# Designing an antibody Fv against an archaeal DUF1805 protein

The starting design is an antibody Fv of 230 residues, set against an archaeal DUF1805 domain-containing protein, or possibly one domain of it.

Target: MQIEMIGIQGKKALGVVIELGKAPIVLIRADLGFIMCGFLDISVANNIGETCAKVRGVASLDEILEKKVVEVSEEAMKLGVRQGMSGKEALLRMFR

Starting design: VH: QVQLVQSGAEVKKPGSSVKVSCKASGYTFTDYYIHWVRQAPGQGLEWIGWISPAVGATEYNEKFKGKATITADESTNTAYMELSSLRSEDTAVYYCAREDPEQFFDYWGQGTLVTVSS VL: DIQMTQSPSTLSASVGDRVTITCRSSQSSGDGNNYNWLEWYQQKPGKAPKLLIYKASNLASGVPARFSGSGSGTEFTLTISSLQPDDFATYYCFQLLYGQPTFGQGTKVEVK

The two are predicted to dock like this:
Amino acid sequence: MQIEMIGIQGKKALGVVIELGKAPIVLIRADLGFIMCGFLDISVANNIGETCAKVRGVASLDEILEKKVVEVSEEAMKLGVRQGMSGKEALLRMFR
Amino acid sequence: QVQLVQSGAEVKKPGSSVKVSCKASGYTFTDYYIHWVRQAPGQGLEWIGWISPAVGATEYNEKFKGKATITADESTNTAYMELSSLRSEDTAVYYCAREDPEQFFDYWGQGTLVTVSS
Amino acid sequence: DIQMTQSPSTLSASVGDRVTITCRSSQSSGDGNNYNWLEWYQQKPGKAPKLLIYKASNLASGVPARFSGSGSGTEFTLTISSLQPDDFATYYCFQLLYGQPTFGQGTKVEVK
């Protein structure tokens, strides 16, 4: 298990990597929301009003920051998060 | 009434820098992102980047990384864009625009002409 | 990254004509919630752009009903049902479909 604080443009976010059997959970939490690996279910997130975005095919915190957002929750769209952003671009819209 | 008022036209020599201002009024400055867009003479519109005035987060079009620096000052409700190492190719009208979550660029500044000539 | 191509680049028309401008993207948003986040802007010489259409088909406040937008995926259309003298201008599409925002190259609508 890996837990670390990630600095982005002087802002801090919490990065988490949890090893599972086949692929890890990878997640980065900012003030207003989070980006997460392919295990994220956006329909569940929308039902409870979560602010989040999904990035597929990631096994590390560097990869989730670099690869493209493929799904966005309704609340994250209100912050201007869109498909095709990098995880870093999406995360930058989630600071308070 | 929402307004974005930009600083006046600038004439600059190659190698110098310029800082264009965009003063916002009629709304809560920190609630909306500010973007910068350029238009070279006789050319189309190009997106430069954006800033969150509340937190100072920025993103840039790759073309303008290292050329443009976007900042904001909450105390004066003003966004800025600085262009460094000016070249004749940087001659353009530069616009600021407010990002609305629904309509995106709902309000624009009047534009600032930056002319770079020897 | 994503490329936006407008067609035609220049269009000659007369008052009363139906005008159609097309915008094509090199990528789509796929299943993304922003699948129709394409905008149309009008610009007259010496003026800032003005928003006409947002999310492919919604008229911005104060825009005449003769303007309409349609499309999804990779092809979008701006239509002026009956061209008026005030409509001679340059029109830009603007994509929020994928990645960083991008303008089309513009379509100039001029007097025939």
């Amino acid at each position: 298990m890996q837990i670390e604080m990630i600095g982005i443009q002087g802002k801090k976010a919490l990065g988490v990597v949890i090893e599972l059997g086949k692929a890890p959970i990878v997640l980065i939490r900012a003030d207003l929301g989070f980006i997460m690996c392919g295990f994220l279910d956006i329909s569940v997130a929308n039902n409870i009003g979560e602010t989040c975005a999904k990035v597929r095919g990631v096994a590390s915190l560097d990869e989730i920051l670099e690869k493209k957002v493929v799904e966005v929750s309704e609340e994250a769209m209100k912050l201007g998060v869109r498909q095709g952003m990098s995880g870093k671009e999406a995360l930058l819209r989630m600071f308070r | 009434q929402v307004q974005l008022v930009q600083s006046g036209a600038e004439v600059k020599k190659p190698g110098s820098s310029v800082k264009v201002s965009c003063k916002a009024s009629g709304y809560t400055f920190t609630d909306y992102y500010i973007h910068w867009v350029r238009q070279a003479p006789g050319q189309g519109l190009e997106w430069i980047g954006w800033i969150s005035p509340a937190v100072g987060a920025t993103e840039y079009n790759e073309k303008f990384k290292g050329k443009a620096t976007i900042t904001a000052d909450e105390s004066t409700n003003t966004a800025y864009m600085e262009l460094s190492s000016l070249r004749s190719e940087d001659t353009a009208v530069y616009y600021c625009a407010r990002e609305d979550p629904e309509q995106f660029f709902d309000y624009w500044g009047q534009g600032t002409l930056v002319t770079v000539s020897s | 990254d994503i490329q936006m191509t407008q067609s035609p680049s220049t269009l000659s028309a007369s008052v009363g004509d139906r005008v159609t401008i097309t915008c094509r993207s090199s990528q789509s948003s796929g299943d993304g919630n922003n699948y129709n986040w394409l905008e149309w802007y009008q610009q007259k010489p010496g003026k800032a752009p003005k928003l006409l259409i947002y999310k492919a088909s919604n008229l911005a406040s104060g825009v005449p009903a003769r303007f309409s937008g349609s499309g999804s995926g990779t092809e979008f259309t701006l239509t002026i049902s009956s061209l008026q003298p005030d409509d001679f201008a340059t029109y830009y599409c603007f994509q929020l479909l994928y990645g960083q925002p991008t303008f089309g190259q513009g379509t100039k609508v001029e007097v025939k």

All complexes here are computer models, and every binding outcome is a prediction drawn from them, not a measurement. Numbering is sequential along each chain.

Heavy-chain Tyr33, Trp50 and Glu99 gather around target Arg93, while CDR-H2 runs past target Gln9, Lys11, Leu92 and the C-terminus. The light chain's CDR-L1 and CDR-L3 cover target Met77 and the loop from Arg82 to Gly84. Each round makes substitutions in the parent, the best design so far, and is compared with it.

## Round 1

Light-chain Asn34→Thr + Leu97→Val + Gly99→Asp gives a large predicted loss. In the parent, Asn34 rests against target Arg82, Leu97 grazes target Gln83, and Gly99 forms a backbone-to-backbone hydrogen bond with Gln83. The variant has no reliable pose. An aspartate near target Glu89 could be repelled, but the substitutions cannot be judged separately.

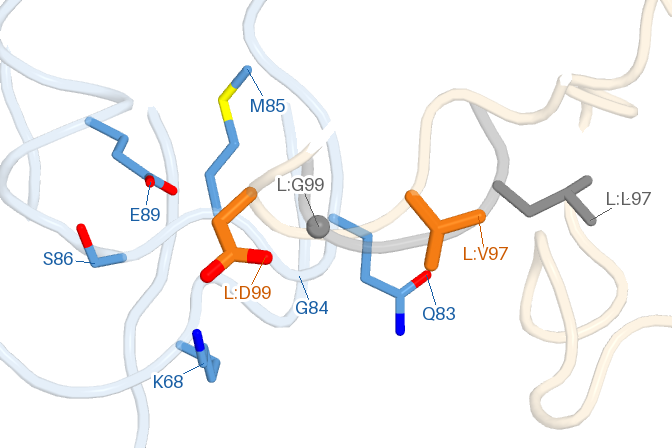
Light-chain Gly99→Asp and Leu97→Val overlaid on the parent pose near target Gln83, Gly84 and Glu89, with old side chains gray, new ones orange and target residues blue. The close-ups each come from a single predicted structure, whose polar contacts are dashed; the text counts only contacts that most of the models share.

## Round 2

Heavy-chain Glu59→Arg + light-chain Asn33→Ser + Trp37→Phe brings a large predicted loss. Glu59 sits near the like charge of target Glu89, so arginine looks attractive on paper. However, the set also shrinks Asn33, which hydrogen-bonds to the target Val72 backbone, and Trp37, which lies against target Met77 and Arg82. No convincing complex emerges, leaving the value of the charge reversal unknown.

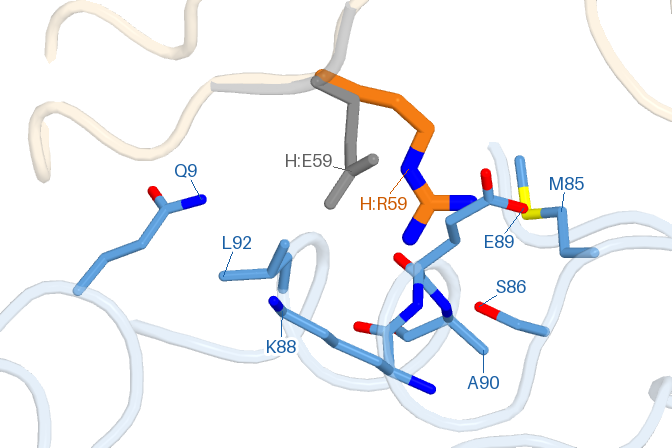
Heavy-chain Glu59→Arg overlaid on the parent pose near target Glu89 and Leu92.

## Round 3

With heavy-chain Val55→Leu + light-chain Tyr98→Thr + Gly99→Glu, the result is a predicted loss. The pose shifts, and Leu55 meets target Leu92 instead of Lys11, Phe95 and Arg96. Thr98 gives up the tyrosine's packing on target Gln83 and Gly84. Glu99 keeps the backbone bond to Gln83 but brings its charge near target Glu89. A new salt bridge from light-chain Lys55 to target Glu74 apparently does not compensate.

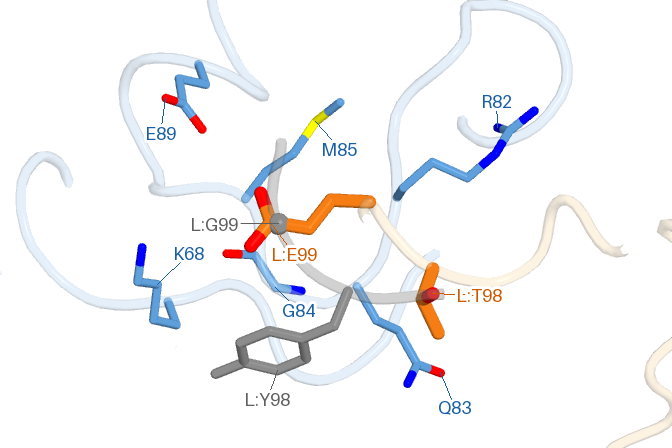
Light-chain Gly99→Glu and Tyr98→Thr beside target Gln83, Gly84, Met85 and Glu89.

## Round 4

Light-chain Ser29→Asn alone produces a large predicted loss. Ser29, in CDR-L1, hydrogen-bonds through its backbone to target Gln83, and the variant cannot be placed with confidence. Asparagine has the same backbone groups, so the contact does not itself explain the result. The larger side chain may disturb the loop's shape.

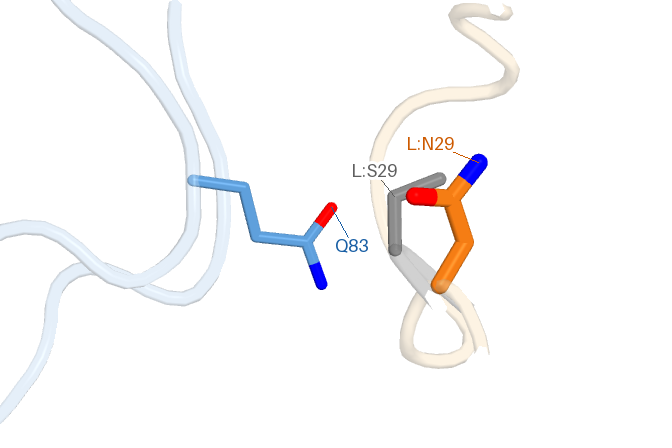
Light-chain Ser29→Asn with target Gln83.

## Round 5

Heavy-chain Ala57→Val yields a predicted gain and becomes the parent. Alanine in this CDR-H2 position touches target Leu92; valine keeps that contact and also reaches target Gln9. Its branched, nonpolar side chain probably fills the space between them better. The gain comes even though light-chain Asn33 and Trp37 stop packing against target Met77.

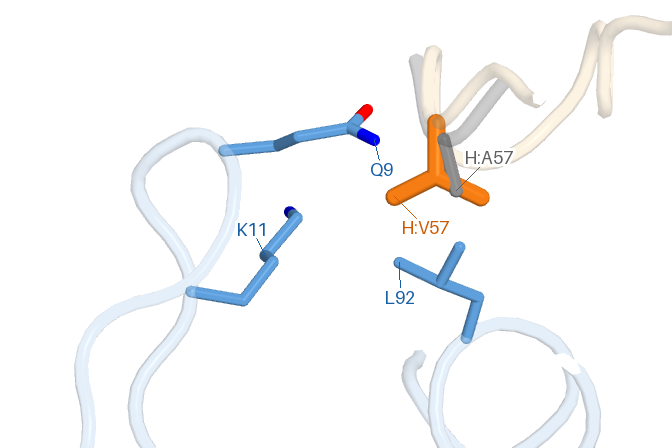
Heavy-chain Ala57→Val among target Gln9, Lys11 and Leu92.

## Round 6

Heavy-chain Trp50→Glu + light-chain Asn33→Ser + Gly99→Tyr leads to a large predicted loss. Glu50 forms a salt bridge with target Arg93, but the broad ring that covered Leu92 and Arg93 is gone. Ser33 loses the asparagine's faint contacts, and Tyr99 lies against target Gly84 and Met85. The pose moves, breaking the backbone bond from heavy-chain Thr58 to target Gln9. An added charge pair may be a poor exchange for aromatic packing, though it is not tested alone.

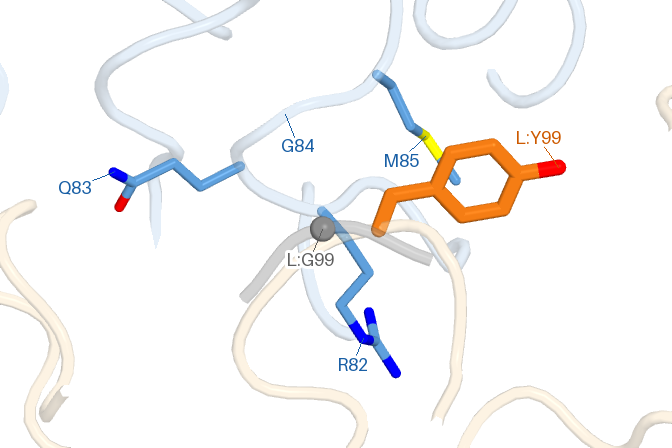
Light-chain Gly99→Tyr near target Gln83, Gly84 and Met85, with the parent overlaid on the new pose.

## Round 7

For heavy-chain Tyr33→Leu, the prediction is a large loss. This CDR-H1 tyrosine packs against target Arg93 and, in the current parent, hydrogen-bonds to the target Leu79 backbone. Leucine has neither ring nor hydroxyl, and no dependable pose is found. Aromatic faces pair well with arginine's flat, charged end, so the missing ring is a plausible cause.

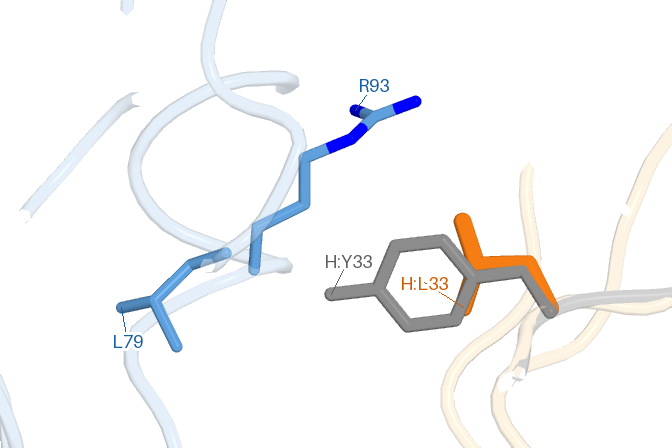
Heavy-chain Tyr33→Leu overlaid on the parent pose beside target Leu79 and Arg93.

## Round 8

Light-chain Asp31→Gly + Asn33→Ser + Gly99→Tyr results in a large predicted loss. Asp31 and Asn33 only brush the target, while Gly99 now makes its backbone bond with target Gly84. The variant's placement is uncertain. A new glycine could loosen CDR-L1, and removing one could strain CDR-L3, but neither effect is isolated.

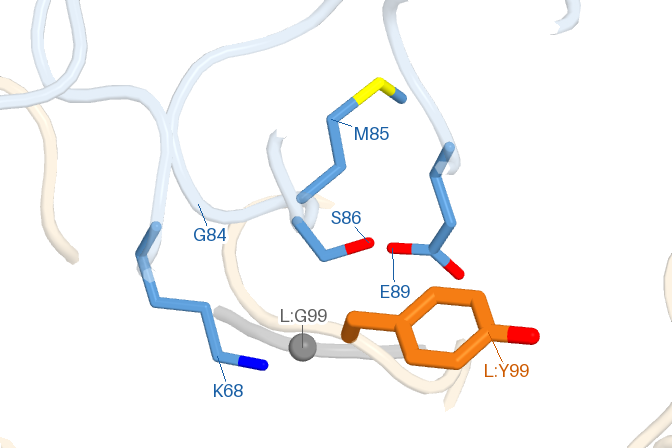
Light-chain Gly99→Tyr overlaid on the parent pose near target Gly84, Met85 and Glu89.

## Round 9

Heavy-chain Gly56→Ala leaves predicted binding essentially unchanged, and the parent is retained. Both residues merely skim target Gln9, so the added methyl seems to have little to pack against. Heavy-chain Tyr33 picks up a hydrogen bond to the target Arg93 backbone, without evident benefit.

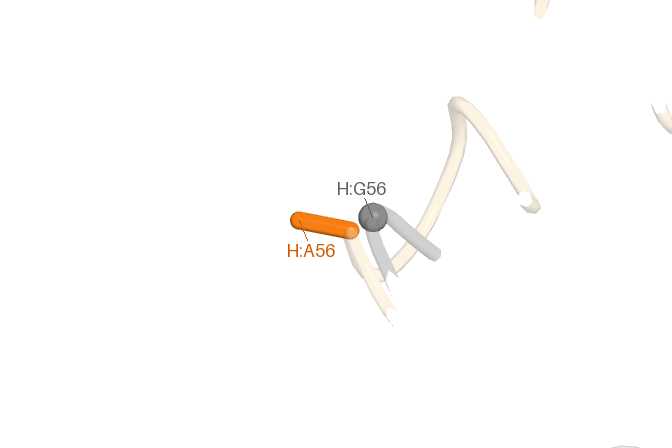
Heavy-chain Gly56→Ala, with no target residue near enough to be drawn.

## Round 10

A large predicted loss follows heavy-chain Val57→Glu + light-chain Asn33→Thr + Asn34→Asp. The two asparagines have only marginal contacts, whereas Val57 fits between target Gln9 and Leu92. The variant lacks a credible pose. A carboxylate is likely a poor partner for the leucine, although the CDR-L1 substitutions may contribute.

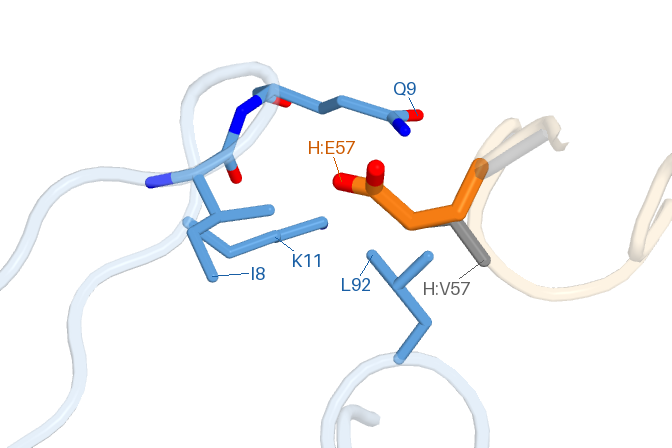
Heavy-chain Val57→Glu overlaid on the parent pose near target Gln9, Lys11 and Leu92.

## Round 11

Light-chain Leu97→Phe delivers a predicted gain and is carried forward. Neither side chain does more than graze the target around Gln83. Next door, light-chain Leu96 trades its packing on target Arg82 for a backbone hydrogen bond to it, while heavy-chain Val57 loses its packing on target Leu92. Direct contacts do not explain the gain; phenylalanine may act by adjusting how CDR-L3 sits.

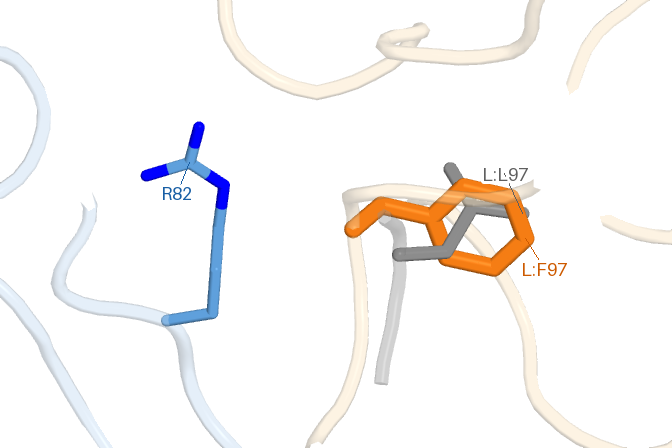
Light-chain Leu97→Phe near target Arg82, with the parent overlaid on the new pose.

## Round 12

Heavy-chain Tyr33→Phe + Val55→Asn + light-chain Leu96→Tyr gives a predicted gain, and all three enter the parent. Phe33 keeps a ring against target Arg93. Asn55 stays against target Lys11 and Arg96, makes a backbone bond to Lys11, and hydrogen-bonds to the backbones of target Phe95 and Arg96, which valine's side chain cannot do.

Tyr96 retains the backbone bond to target Arg82, packs against Gly80 and Arg82, and hydrogen-bonds to Arg93 and the Gly80 backbone. Heavy-chain Val57 also returns to target Leu92, leaving Gln9. The new polar contacts plausibly help, but the credit belongs to the set.

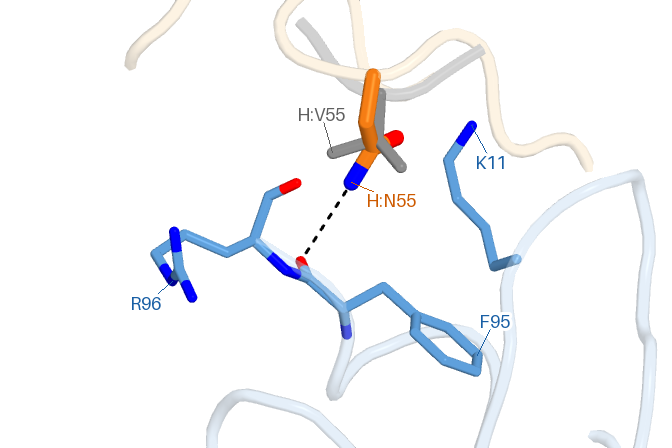
Heavy-chain Val55→Asn beside target Lys11, Phe95 and Arg96.

## Round 13

Light-chain Tyr96→Lys causes a large predicted loss. The tyrosine links target Gly80, Arg82 and Arg93, and with lysine the model finds no trustworthy pose. Losing the ring and placing a positive charge between two arginines could both count against it.

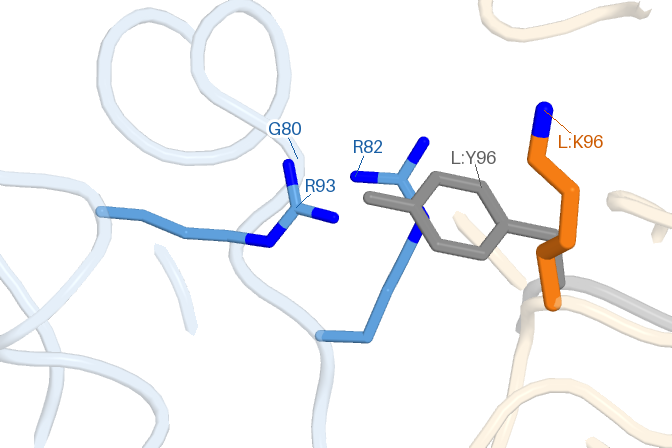
Light-chain Tyr96→Lys overlaid on the parent pose among target Gly80, Arg82 and Arg93.

## Round 14

Heavy-chain Glu99→Asp + light-chain Ser28→Asp + Tyr96→Gly comes out as a large predicted loss. Ser28 has no consistent target contact, but the other two both hold target Arg93. The shorter aspartate may not reach far enough to keep Glu99's salt bridge, and glycine vacates the tyrosine's space. Without a well-defined pose, these remain inferences.

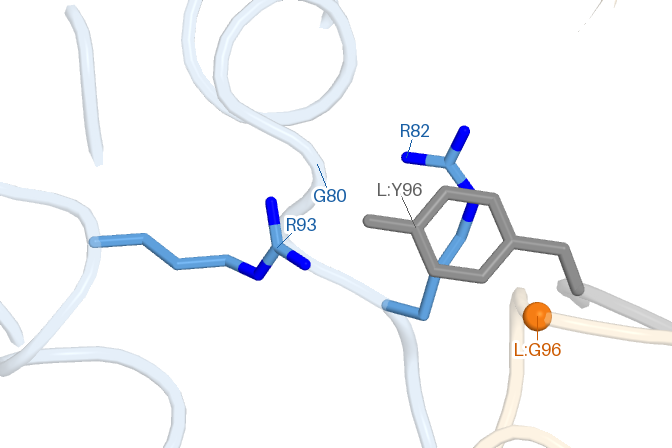
Light-chain Tyr96→Gly overlaid on the parent pose near target Gly80, Arg82 and Arg93.

## Round 15

Light-chain Tyr96→Asp shows a large predicted loss. Its charge complements target Arg82 and Arg93, yet the variant has no reliable placement. With lysine also disfavored and leucine accommodated in earlier parents, the position appears to need uncharged bulk more than a charge of either sign.

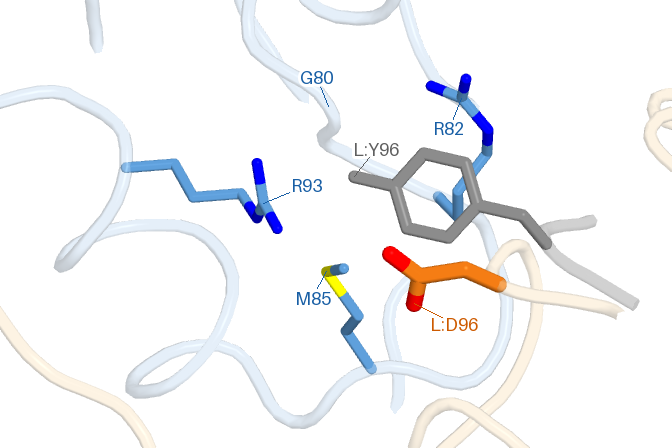
Light-chain Tyr96→Asp overlaid on the parent pose near target Gly80, Arg82, Met85 and Arg93.

## Round 16

Heavy-chain Val57→Ile + Phe104→Leu + light-chain Gln100→Arg registers a predicted loss. Ile57 reaches target Gln9, Leu92 and Phe95, where valine touches Lys11 and Leu92, but heavy-chain Asn55 loses its backbone bond to Lys11. Position 104 has little contact either way. Arg100 gives up the glutamine's hydrogen bond to target Glu89 and forms no salt bridge in its place. The lost bonds may outweigh the extra packing.

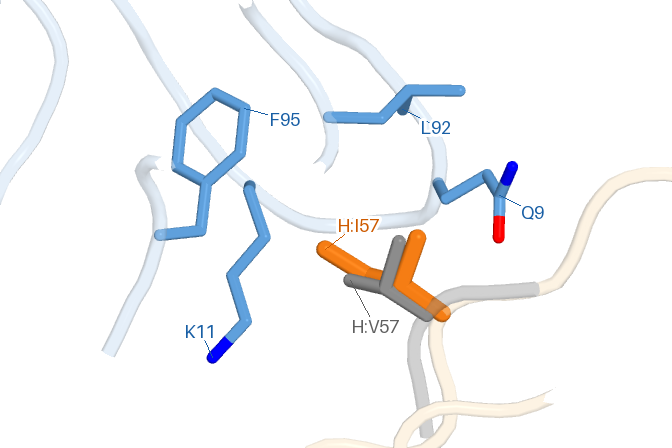
Heavy-chain Val57→Ile among target Gln9, Lys11, Leu92 and Phe95.

## Round 17

Heavy-chain Trp50→Tyr + Glu99→Pro + light-chain Tyr96→Phe makes for a large predicted loss. Every substitution takes something from target Arg93: Tyr50 only brushes it, Pro99 cannot form the salt bridge, and Phe96 lacks the hydrogen-bonding hydroxyl, though it still lies against target Gly80 and Arg82. The pose shifts, drawing heavy-chain Phe33 off Arg93 and Asn55 off target Lys11. New salt bridges from heavy-chain Glu59 to both arginines apparently cannot make up the difference.

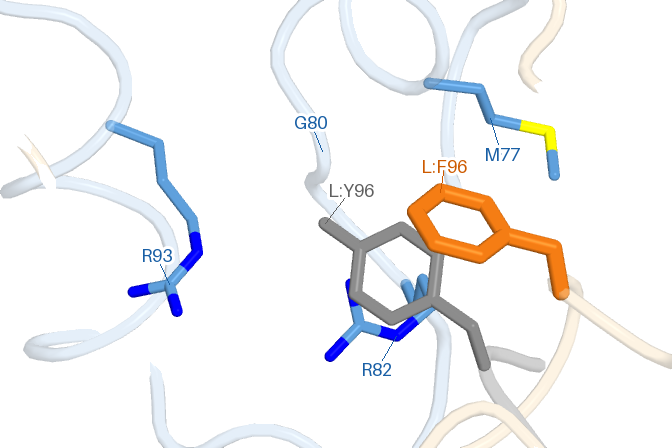
Light-chain Tyr96→Phe near target Met77, Gly80, Arg82 and Arg93.

## The final design

The best design is the one from round 12. It carries heavy-chain Tyr33→Phe + Val55→Asn + Ala57→Val and light-chain Leu96→Tyr + Leu97→Phe. Its modeled interface is confident, and it represents a large predicted gain over the start.

Final design: VH: QVQLVQSGAEVKKPGSSVKVSCKASGYTFTDYFIHWVRQAPGQGLEWIGWISPANGVTEYNEKFKGKATITADESTNTAYMELSSLRSEDTAVYYCAREDPEQFFDYWGQGTLVTVSS VL: DIQMTQSPSTLSASVGDRVTITCRSSQSSGDGNNYNWLEWYQQKPGKAPKLLIYKASNLASGVPARFSGSGSGTEFTLTISSLQPDDFATYYCFQYFYGQPTFGQGTKVEVK

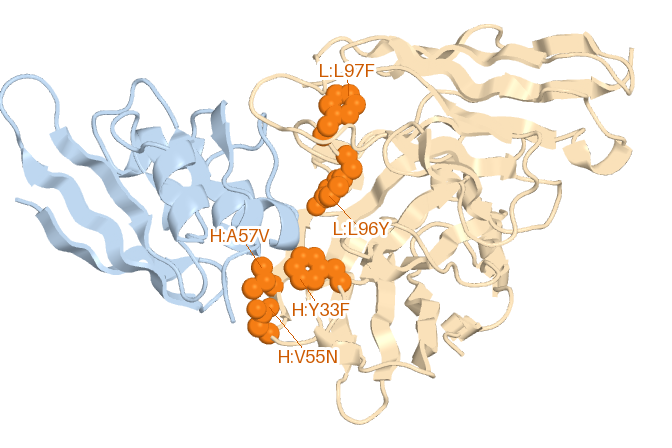
The final complex, with the target pale blue, the binder pale orange and side chains that differ from the start as orange spheres.

## What this target wants

The predictions favor surrounding target Arg93, on its helix, with aromatic rings at heavy-chain 33 and 50 and a salt bridge from heavy-chain Glu99. Tyrosine at light-chain 96 ties this cluster to target Gly80 and Arg82, with light-chain Trp37 also against Arg82.

In CDR-H2, they favor a compact nonpolar valine at heavy-chain 57 against target Leu92. Asparagine at 55 suits the target's C-terminal backbone, though it is tested only in combination. Along target Gln83, Gly84 and Glu89, the favored light-chain arrangement is Tyr98 for packing, Gly99 for a backbone bond and Gln100 as a neutral hydrogen-bond partner, with Phe97 perhaps shaping the loop.

The clearest substitutions to avoid are leucine at heavy-chain 33, lysine or aspartate at light-chain 96, and asparagine at light-chain 29. Every set that replaces heavy-chain Trp50, heavy-chain Glu99 or light-chain Gly99 also gives a predicted loss, although none is isolated. Across these rounds, the predictions favor close packing and neutral hydrogen bonds over newly introduced charges.